# Reading an antibody interface on a lipoyl-binding domain

We start with an antibody Fv that sits on its target mainly through the heavy chain, with CDR-H2 making most of the contacts. The target is a lipoyl-binding domain-containing protein from Sphingomonadaceae, possibly just one domain of it. Every structure and outcome here is computed, and none is measured in the laboratory.

Target: MSSTEIRVPDGIADEETEIVVANWLVDEGDHVDADDVVCELMVTKVTFEVPAPASGVLQQRASVEDIVAVGDLLGVIVAE

Starting design: VH: EVQLVESGGGLVKPGGSLKLSCTASGFTFSDDFMSWVRQTPEKRLEWVAFILIKGLKQYYPDTVKGRFTISRDNAENTLYLQMSSLKSEDTAIYYCARDKHSYFDYWGLGTTLTVSS VL: DIQMTQSPSSLSASLGGRVTITCKASQDINNQLAWYQHKPGKGPRLLIHYTSRLQPGIPSRFSGSGSGRDYSFSISNLEPEDVATYYCLQNHDGYSFGAGTKLELK

The two are predicted to dock like this:
């Protein structure tokens, strides 16, 4: 079984700016296709959509309203 | 059917305080972001507060930051706006709005706040 | 802060006609623009989000287009119920509304 990590994208905030997990658009354990938007991050008042990097089953690792940093693990997609 | 019902508006003197409420029905309140948006007497629309689904993070424009506090009670399906240090420019119709992250898809009918000497 | 310049401030048109309202943003807003209809005594009604996506239940005679800083909203086959004030909203950085366009029938 291969898995692909979903991490907070580089370049969406400077080091001083808080990033918050605003929402998960896909439930734990559900299937996603590559490029489906799975998560939304809030930087100040701007939202960034996080697409699935691969197709598979989503495992959420960050929770809604968690404060996160660039490179932090948001979730994992497990190949079916 | 989605319904949002605001209440608590009234007449307040400058420097005063008032708390608005919004009761939600017809959807799972705890799954959605919420906002307060106001319409001034000049008919301009201004966003004034935004809250995430658990209510732990809130966002405000500079015009109200430090004076207004948005909060939610997900068990009671109710959104609040606590306003303090009120100014005449806060006079407006205040709308409760369901926030779909990029736009407000349902709004209430509004409740009127008048700030006047 | 992103400023939205909405034009015209008011307009008058005939039944069955077509009108166009524009909003220009002070910077690129990456199609993150919505259009609202507002009638007195009611809450605003979402018509279009993400530039051109009609909300369920909104007639196809309403349309939106644009990109970058420049966005347009049109109503064709005008009906009496279209008398209202219309607003654009950007959501690229915070929320900013246009000043509104009051539509009346001749």
């Amino acid at each position: 079984m291969s898995s692909t990590e979903i991490r907070v994208p580089d370049g969406i905030a400077d080091e001083e700016t808080e990033i918050v997990v605003a929402n998960w658009l896909v439930d734990e354990g559900d299937h996603v296709d590559a490029d489906d938007v799975v998560c939304e991050l809030m930087v100040t008042k701007v939202t960034f959509e996080v697409p699935a990097p691969a197709s598979g089953v989503l495992q959420q690792r960050a929770s809604v309203e968690d404060i996160v940093a660039v490179g932090d693990l948001l979730g994992v997609i497990v190949a079916e | 059917e989605v319904q949002l019902v605001e209440s608590g508006g009234g007449l307040v003197k400058p420097g005063g305080s008032l708390k608005l409420s919004c009761t939600a029905s017809g959807f799972t309140f705890s799954d959605d972001f919420m906002s307060w948006v106001r319409q001034t007497p000049e008919k301009r629309l201004e966003w004034v507060a935004f809250i995430l689904i658990k209510g732990l993070k809130q966002y405000y424009p500079d015009t109200v930051k430090g004076r207004f506090t948005i909060s939610r009670d997900n068990a009671e399906n109710t959104l609040y706006l606590q306003m303090s240090s009120l100014k005449s420019e806060d006079t407006a119709i205040y709308y409760c709005a369901r926030d779909k992250h990029s736009y407000f898809d349902y709004w209430g009918l509004g409740t009127t706040l008048t700030v006047s000497s | 802060d992103i400023q939205m310049t909405q034009s015209p401030s008011s307009l008058s048109a005939s039944l069955g006609g077509r009108v166009t309202i524009t909003c220009k943003a002070s910077q690129d807003i990456n199609n993150q623009l919505a259009w609202y209809q507002h009638k007195p005594g009611k809450g605003p009604r979402l018509l279009i989000h993400y530039t051109s996506r009609l909300q369920p239940g909104i007639p196809s005679r309403f349309s939106g287009s644009g990109s970058g800083r420049d966005y347009s909203f049109s109503i064709s086959n005008l009906e009496p119920e279209d008398v209202a004030t219309y607003y654009c909203l950007q959501n690229h950085d915070g929320y900013s509304f246009g000043a509104g366009t009051k539509l009346e029938l001749k």

H: and L: mark the heavy and light chains, each numbered sequentially, and residues without a prefix belong to the target.

CDR-H2 lies across Val20, Ala22, Val64 and Ile67 and makes backbone hydrogen bonds to Glu65. Nearby, H:Phe33 rests on Ala22 and Asn23. The stretch from Met42 to Thr47 meets CDR-H2, CDR-H3, CDR-L3 and the heavy framework. Each trial is compared with the reference, our best design so far.

## Trial 1: L:G94I

With L:G94I, predicted affinity is essentially unchanged. This CDR-L3 glycine only grazes Lys45, whereas isoleucine packs against it and forms a backbone-to-backbone hydrogen bond. Meanwhile H:Lys57 loses contact with Val20 and Ile67, perhaps cancelling the gain. We keep the starting design.

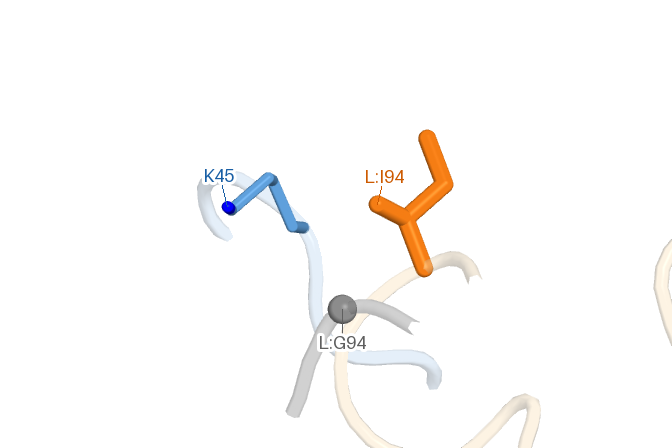
L:G94I beside Lys45, with the old side chain in gray, the new one in orange and target residues in blue. Only one of the repeated predictions is pictured each time, with dashes for its possible hydrogen bonds; some don't hold up in repeat predictions, and the text doesn't count them.

## Trial 2: H:L52Y

Predicted affinity decreases with H:L52Y. In CDR-H2, the leucine packs against Ala22 and Glu65. Tyrosine yields no reliable pose, so we can only suspect that the ring is too bulky.

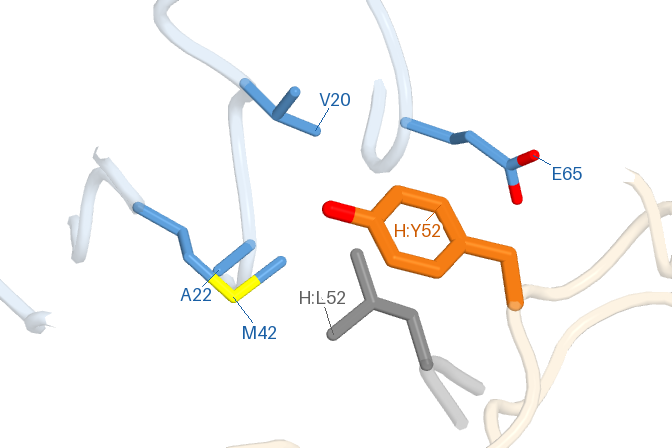
H:L52Y with Val20, Ala22, Met42 and Glu65.

## Trial 3: H:F33Y

H:F33Y brings a large increase in predicted affinity. This CDR-H1 ring touched Ala22 and Asn23. It now stays on Ala22 and hydrogen-bonds to Glu40. The likely benefit is that one added hydroxyl reaches a carboxylate while the ring still packs. CDR-H2 also packs more against Val64 and Glu65, though H:Ile53 loses a backbone hydrogen bond. This becomes the reference.

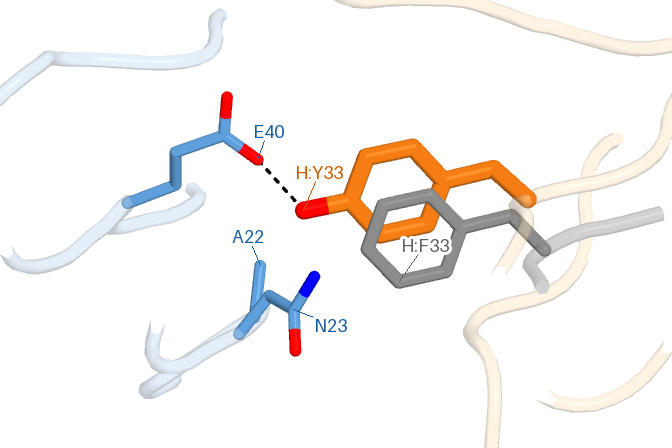
H:F33Y with Ala22, Asn23 and Glu40.

## Trial 4: H:S102A

H:S102A leaves predicted affinity about level. The CDR-H3 serine just brushes Thr47, and alanine makes no lasting contact, so the hydroxyl seems dispensable. H:Ile53 regains its bond to Glu65, but the reference stands.

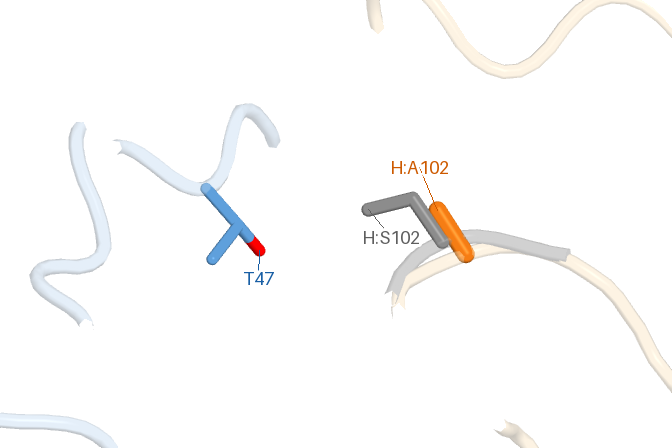
H:S102A beside Thr47.

## Trial 5: H:K54L and H:H101G

Together, H:K54L and H:H101G increase predicted affinity. In CDR-H2, leucine keeps the lysine's packing on Val64 and Glu65 and its backbone bond to Glu65. In CDR-H3, the histidine, which contacts Glu40 in this reference, gives way to a glycine whose backbone hydrogen-bonds to Lys45 and Thr47. H:Phe50 and L:Tyr95 also engage Lys45.

Removing a side chain may let the loop come closer, but we cannot divide the credit between the mutations. Both enter the reference.

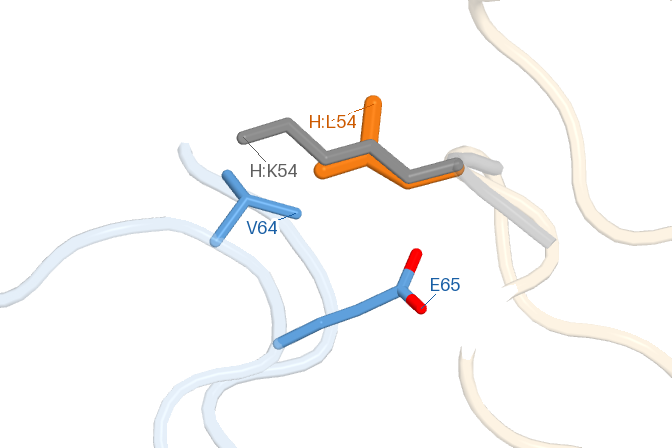
H:K54L with Val64 and Glu65.

## Trial 6: H:L54R

Predicted affinity decreases sharply with H:L54R. Arginine forms a salt bridge with Glu65 but gives up the leucine's contact with Val64. H:Tyr33 loses Glu40, H:Leu52 loses Ala22, and H:Leu56 loses its backbone bond to Glu65. The new charge pair apparently cannot repay all that.

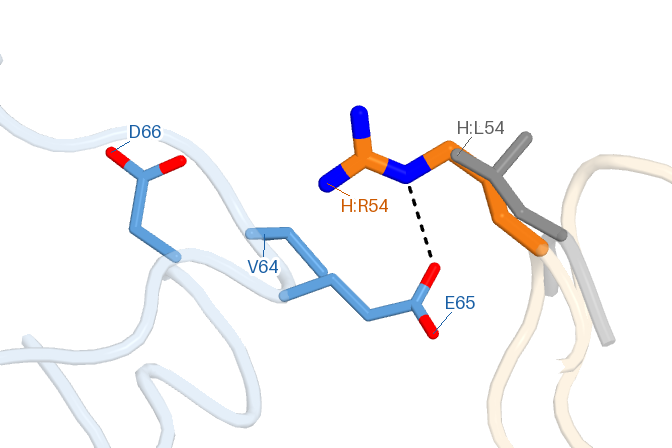
H:L54R with Val64, Glu65 and Asp66, the old binder laid onto the new pose.

## Trial 7: H:L52Q and L:Y95W

Pairing H:L52Q with L:Y95W causes a large decrease in predicted affinity. The leucine packed on Ala22 and Glu65, and the CDR-L3 tyrosine packed on and hydrogen-bonded to Lys45. The variant has no dependable pose. A polar amide, a larger ring or both could be responsible.

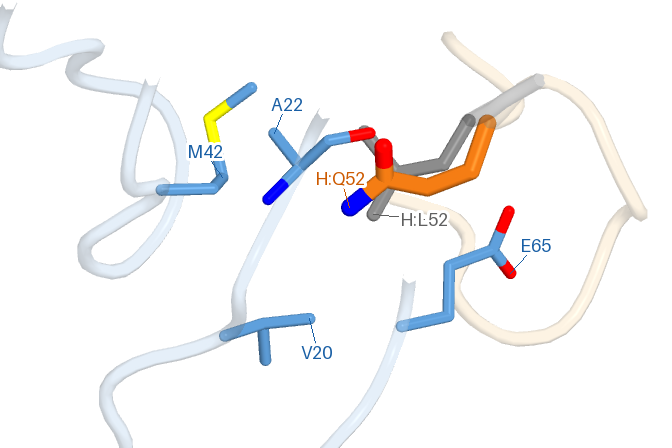
H:L52Q with Val20, Ala22, Met42 and Glu65, the variant laid onto the earlier design's pose.

## Trial 8: H:L52R

For H:L52R, predicted affinity decreases steeply. Arginine trades the leucine's packing on Ala22 for contact with Val20 and salt bridges to Glu18 and Glu65. The pose shifts, pulling H:Tyr33 off Glu40 and H:Ile53 off Val64. Reaching those acids seems to cost the surrounding fit.

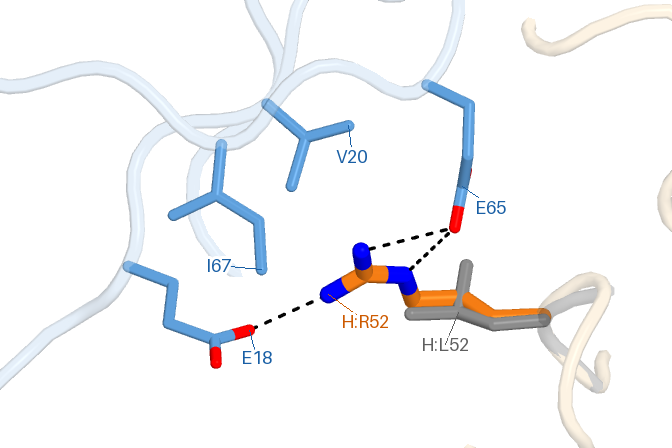
H:L52R with Glu18, Val20, Glu65 and Ile67, the old binder laid onto the new pose.

## Trial 9: H:Y33N

H:Y33N decreases predicted affinity by a wide margin. Tyrosine covers Ala22 and Asn23 and reaches Glu40, while asparagine only hydrogen-bonds to the Ala22 backbone. H:Gly101 also loses its bond to Lys45. A short polar group evidently cannot replace the ring's surface and reach.

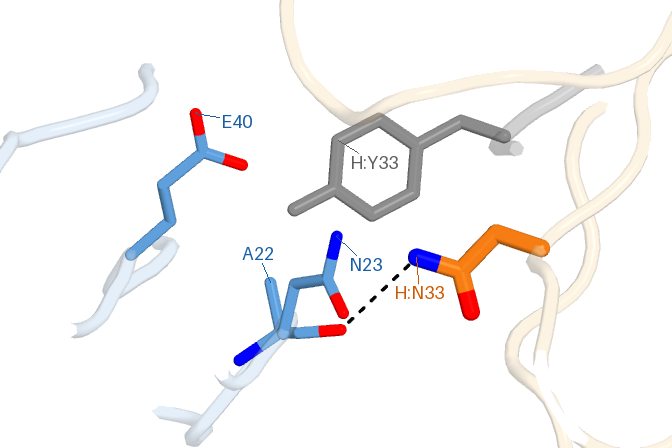
H:Y33N with Ala22, Asn23 and Glu40.

## Trial 10: H:I53Y

A large decrease in predicted affinity follows H:I53Y. This CDR-H2 isoleucine packs on Asn23 and Val64. Tyrosine keeps Asn23, adds a hydrogen bond to it and retains the backbone bond to Glu65, but leaves Val64. That lost nonpolar contact may matter, though it hardly explains so large a drop.

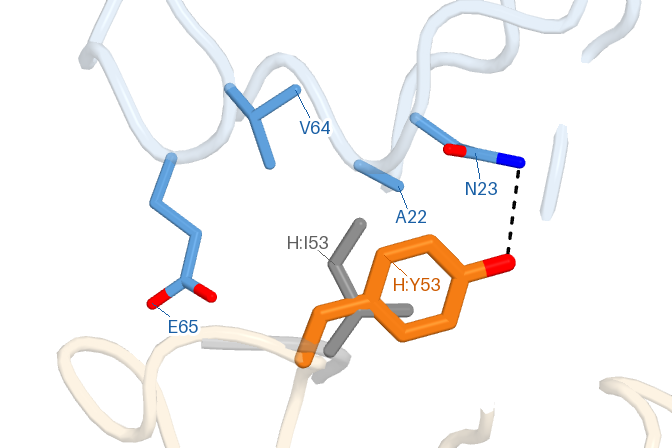
H:I53Y with Ala22, Asn23, Val64 and Glu65.

## Trial 11: L:G94V and L:Y95F

Predicted affinity holds roughly steady with L:G94V and L:Y95F. Valine, like glycine, only skims the target. Phenylalanine keeps the tyrosine's packing on Lys45 without its hydrogen bond, and H:Asp99 gains a salt bridge to that lysine, possibly compensating. The reference stays.

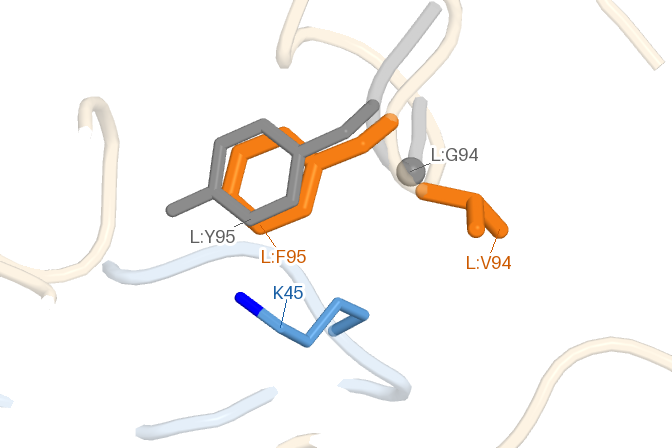
L:Y95F and L:G94V beside Lys45.

## Trial 12: H:Y33R

With H:Y33R, predicted affinity decreases. Arginine could in principle pair with Glu40, yet it makes only glancing contact there and at Ala22, where tyrosine sat firmly. The pose moves, and H:Leu54 loses Val64. As with asparagine, the missing ring is a plausible cause.

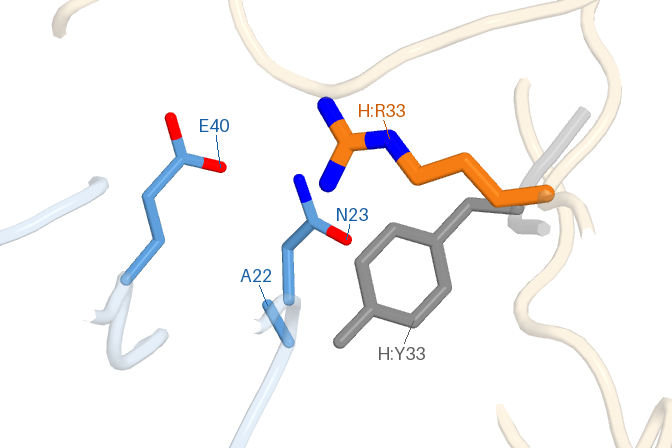
H:Y33R with Ala22, Asn23 and Glu40, the old binder laid onto the new pose.

## Trial 13: H:G55Y

H:G55Y strongly decreases predicted affinity. The CDR-H2 glycine scarcely meets Glu65, while tyrosine makes a backbone bond to it and packs on Ile67. But the binder shifts, losing the contacts of H:Tyr33 with Glu40, H:Leu52 with Ala22 and H:Ile53 with Val64. Glycine may permit a loop shape that tyrosine disturbs.

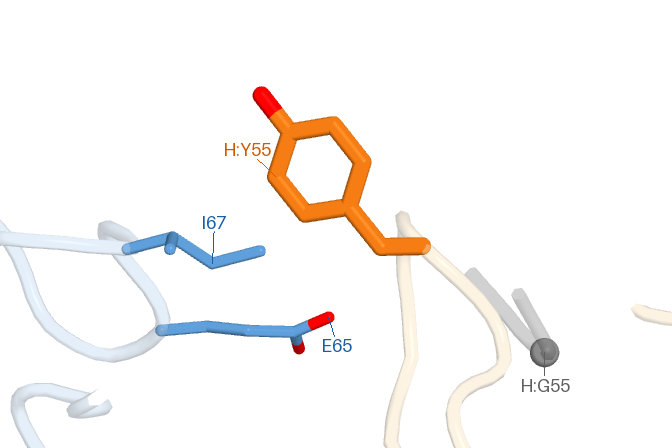
H:G55Y with Glu65 and Ile67, the old binder laid onto the new pose.

## Trial 14: H:G101L

Predicted affinity decreases greatly with H:G101L. Leucine packs on Thr47, but the glycine's backbone bonds to Lys45 and Thr47 disappear. The side chain probably holds the loop too far away to form them.

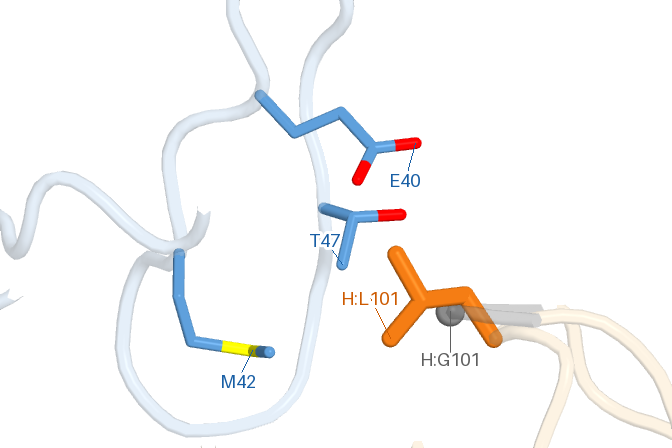
H:G101L with Glu40, Met42 and Thr47.

## Trial 15: H:K57F

With H:K57F, predicted affinity increases. This CDR-H2 lysine has a salt bridge to Glu18, a backbone bond to Glu65 and packing on Val20 and Ile67. Phenylalanine gives up both polar interactions and packs on Val20, Glu65 and Ile67. Covering this largely nonpolar patch with a ring appears to be worth more than the charge pair. We have a new reference.

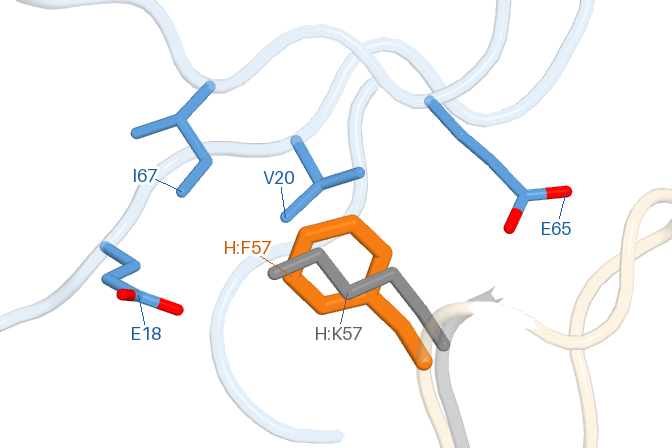
H:K57F with Glu18, Val20, Glu65 and Ile67.

## Trial 16: H:L52M

H:L52M decreases predicted affinity. Methionine keeps the leucine's contacts with Val20, Ala22 and Glu65 and adds Met42, so local contacts do not explain the result. Farther away, L:Asp93 loses Val46 and L:Gly94 loses its backbone bond to Lys45, which may contribute.

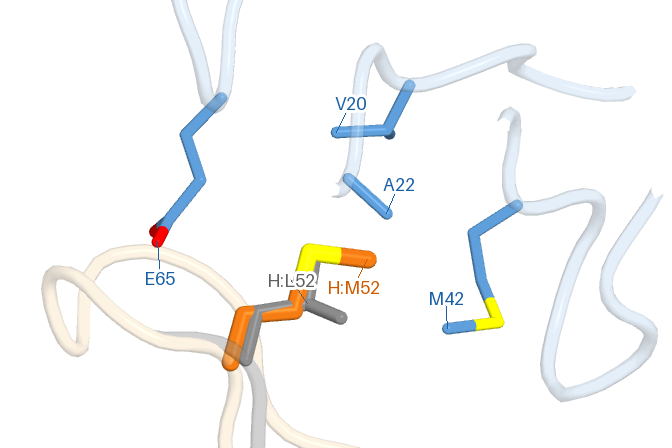
H:L52M with Val20, Ala22, Met42 and Glu65.

## What this target wants

The best design comes from trial 15 and carries H:F33Y, H:K54L, H:K57F and H:H101G. Its predicted affinity is far above that of the start, and its interface is modelled with confidence.

Final design: VH: EVQLVESGGGLVKPGGSLKLSCTASGFTFSDDYMSWVRQTPEKRLEWVAFILILGLFQYYPDTVKGRFTISRDNAENTLYLQMSSLKSEDTAIYYCARDKGSYFDYWGLGTTLTVSS VL: DIQMTQSPSSLSASLGGRVTITCKASQDINNQLAWYQHKPGKGPRLLIHYTSRLQPGIPSRFSGSGSGRDYSFSISNLEPEDVATYYCLQNHDGYSFGAGTKLELK

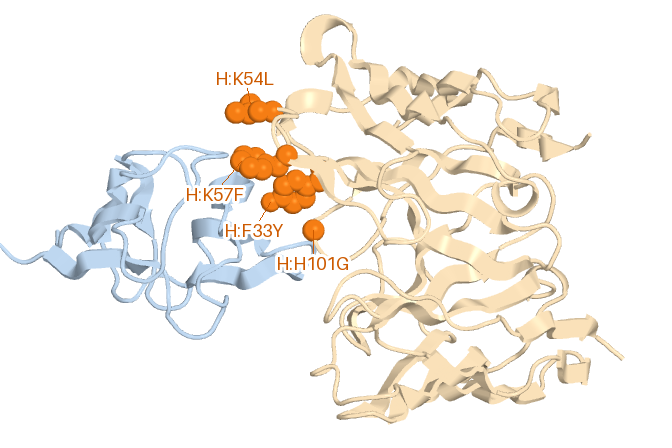
The whole final complex, target in pale blue and binder in pale orange, with side chains that differ from the start as orange spheres.

The predictions favor nonpolar CDR-H2 side chains over Val20, Ala22, Val64 and Ile67, with the loop's backbone bonded to Glu65. That means H:Leu52, H:Ile53, H:Leu54 and H:Phe57, with glycine kept at H:55. Beside them, they favor H:Tyr33, whose ring packs while its hydroxyl reaches Glu40.

At Lys45 and Thr47, they favor the close backbone approach of H:Gly101, although its gain came together with H:Leu54. H:Trp47, H:Phe50, H:Tyr59 and L:Tyr95 surround Lys45 with aromatic rings. L:94, L:95 and H:102 tolerate some substitutions without a predicted gain.

The predictions argue against tyrosine at H:52, H:53 or H:55, leucine at H:101, and losing the ring at H:33. They also argue against adding arginine to chase the target's glutamates: at H:52 and H:54, the new salt bridges come with lost packing and much lower predicted affinity.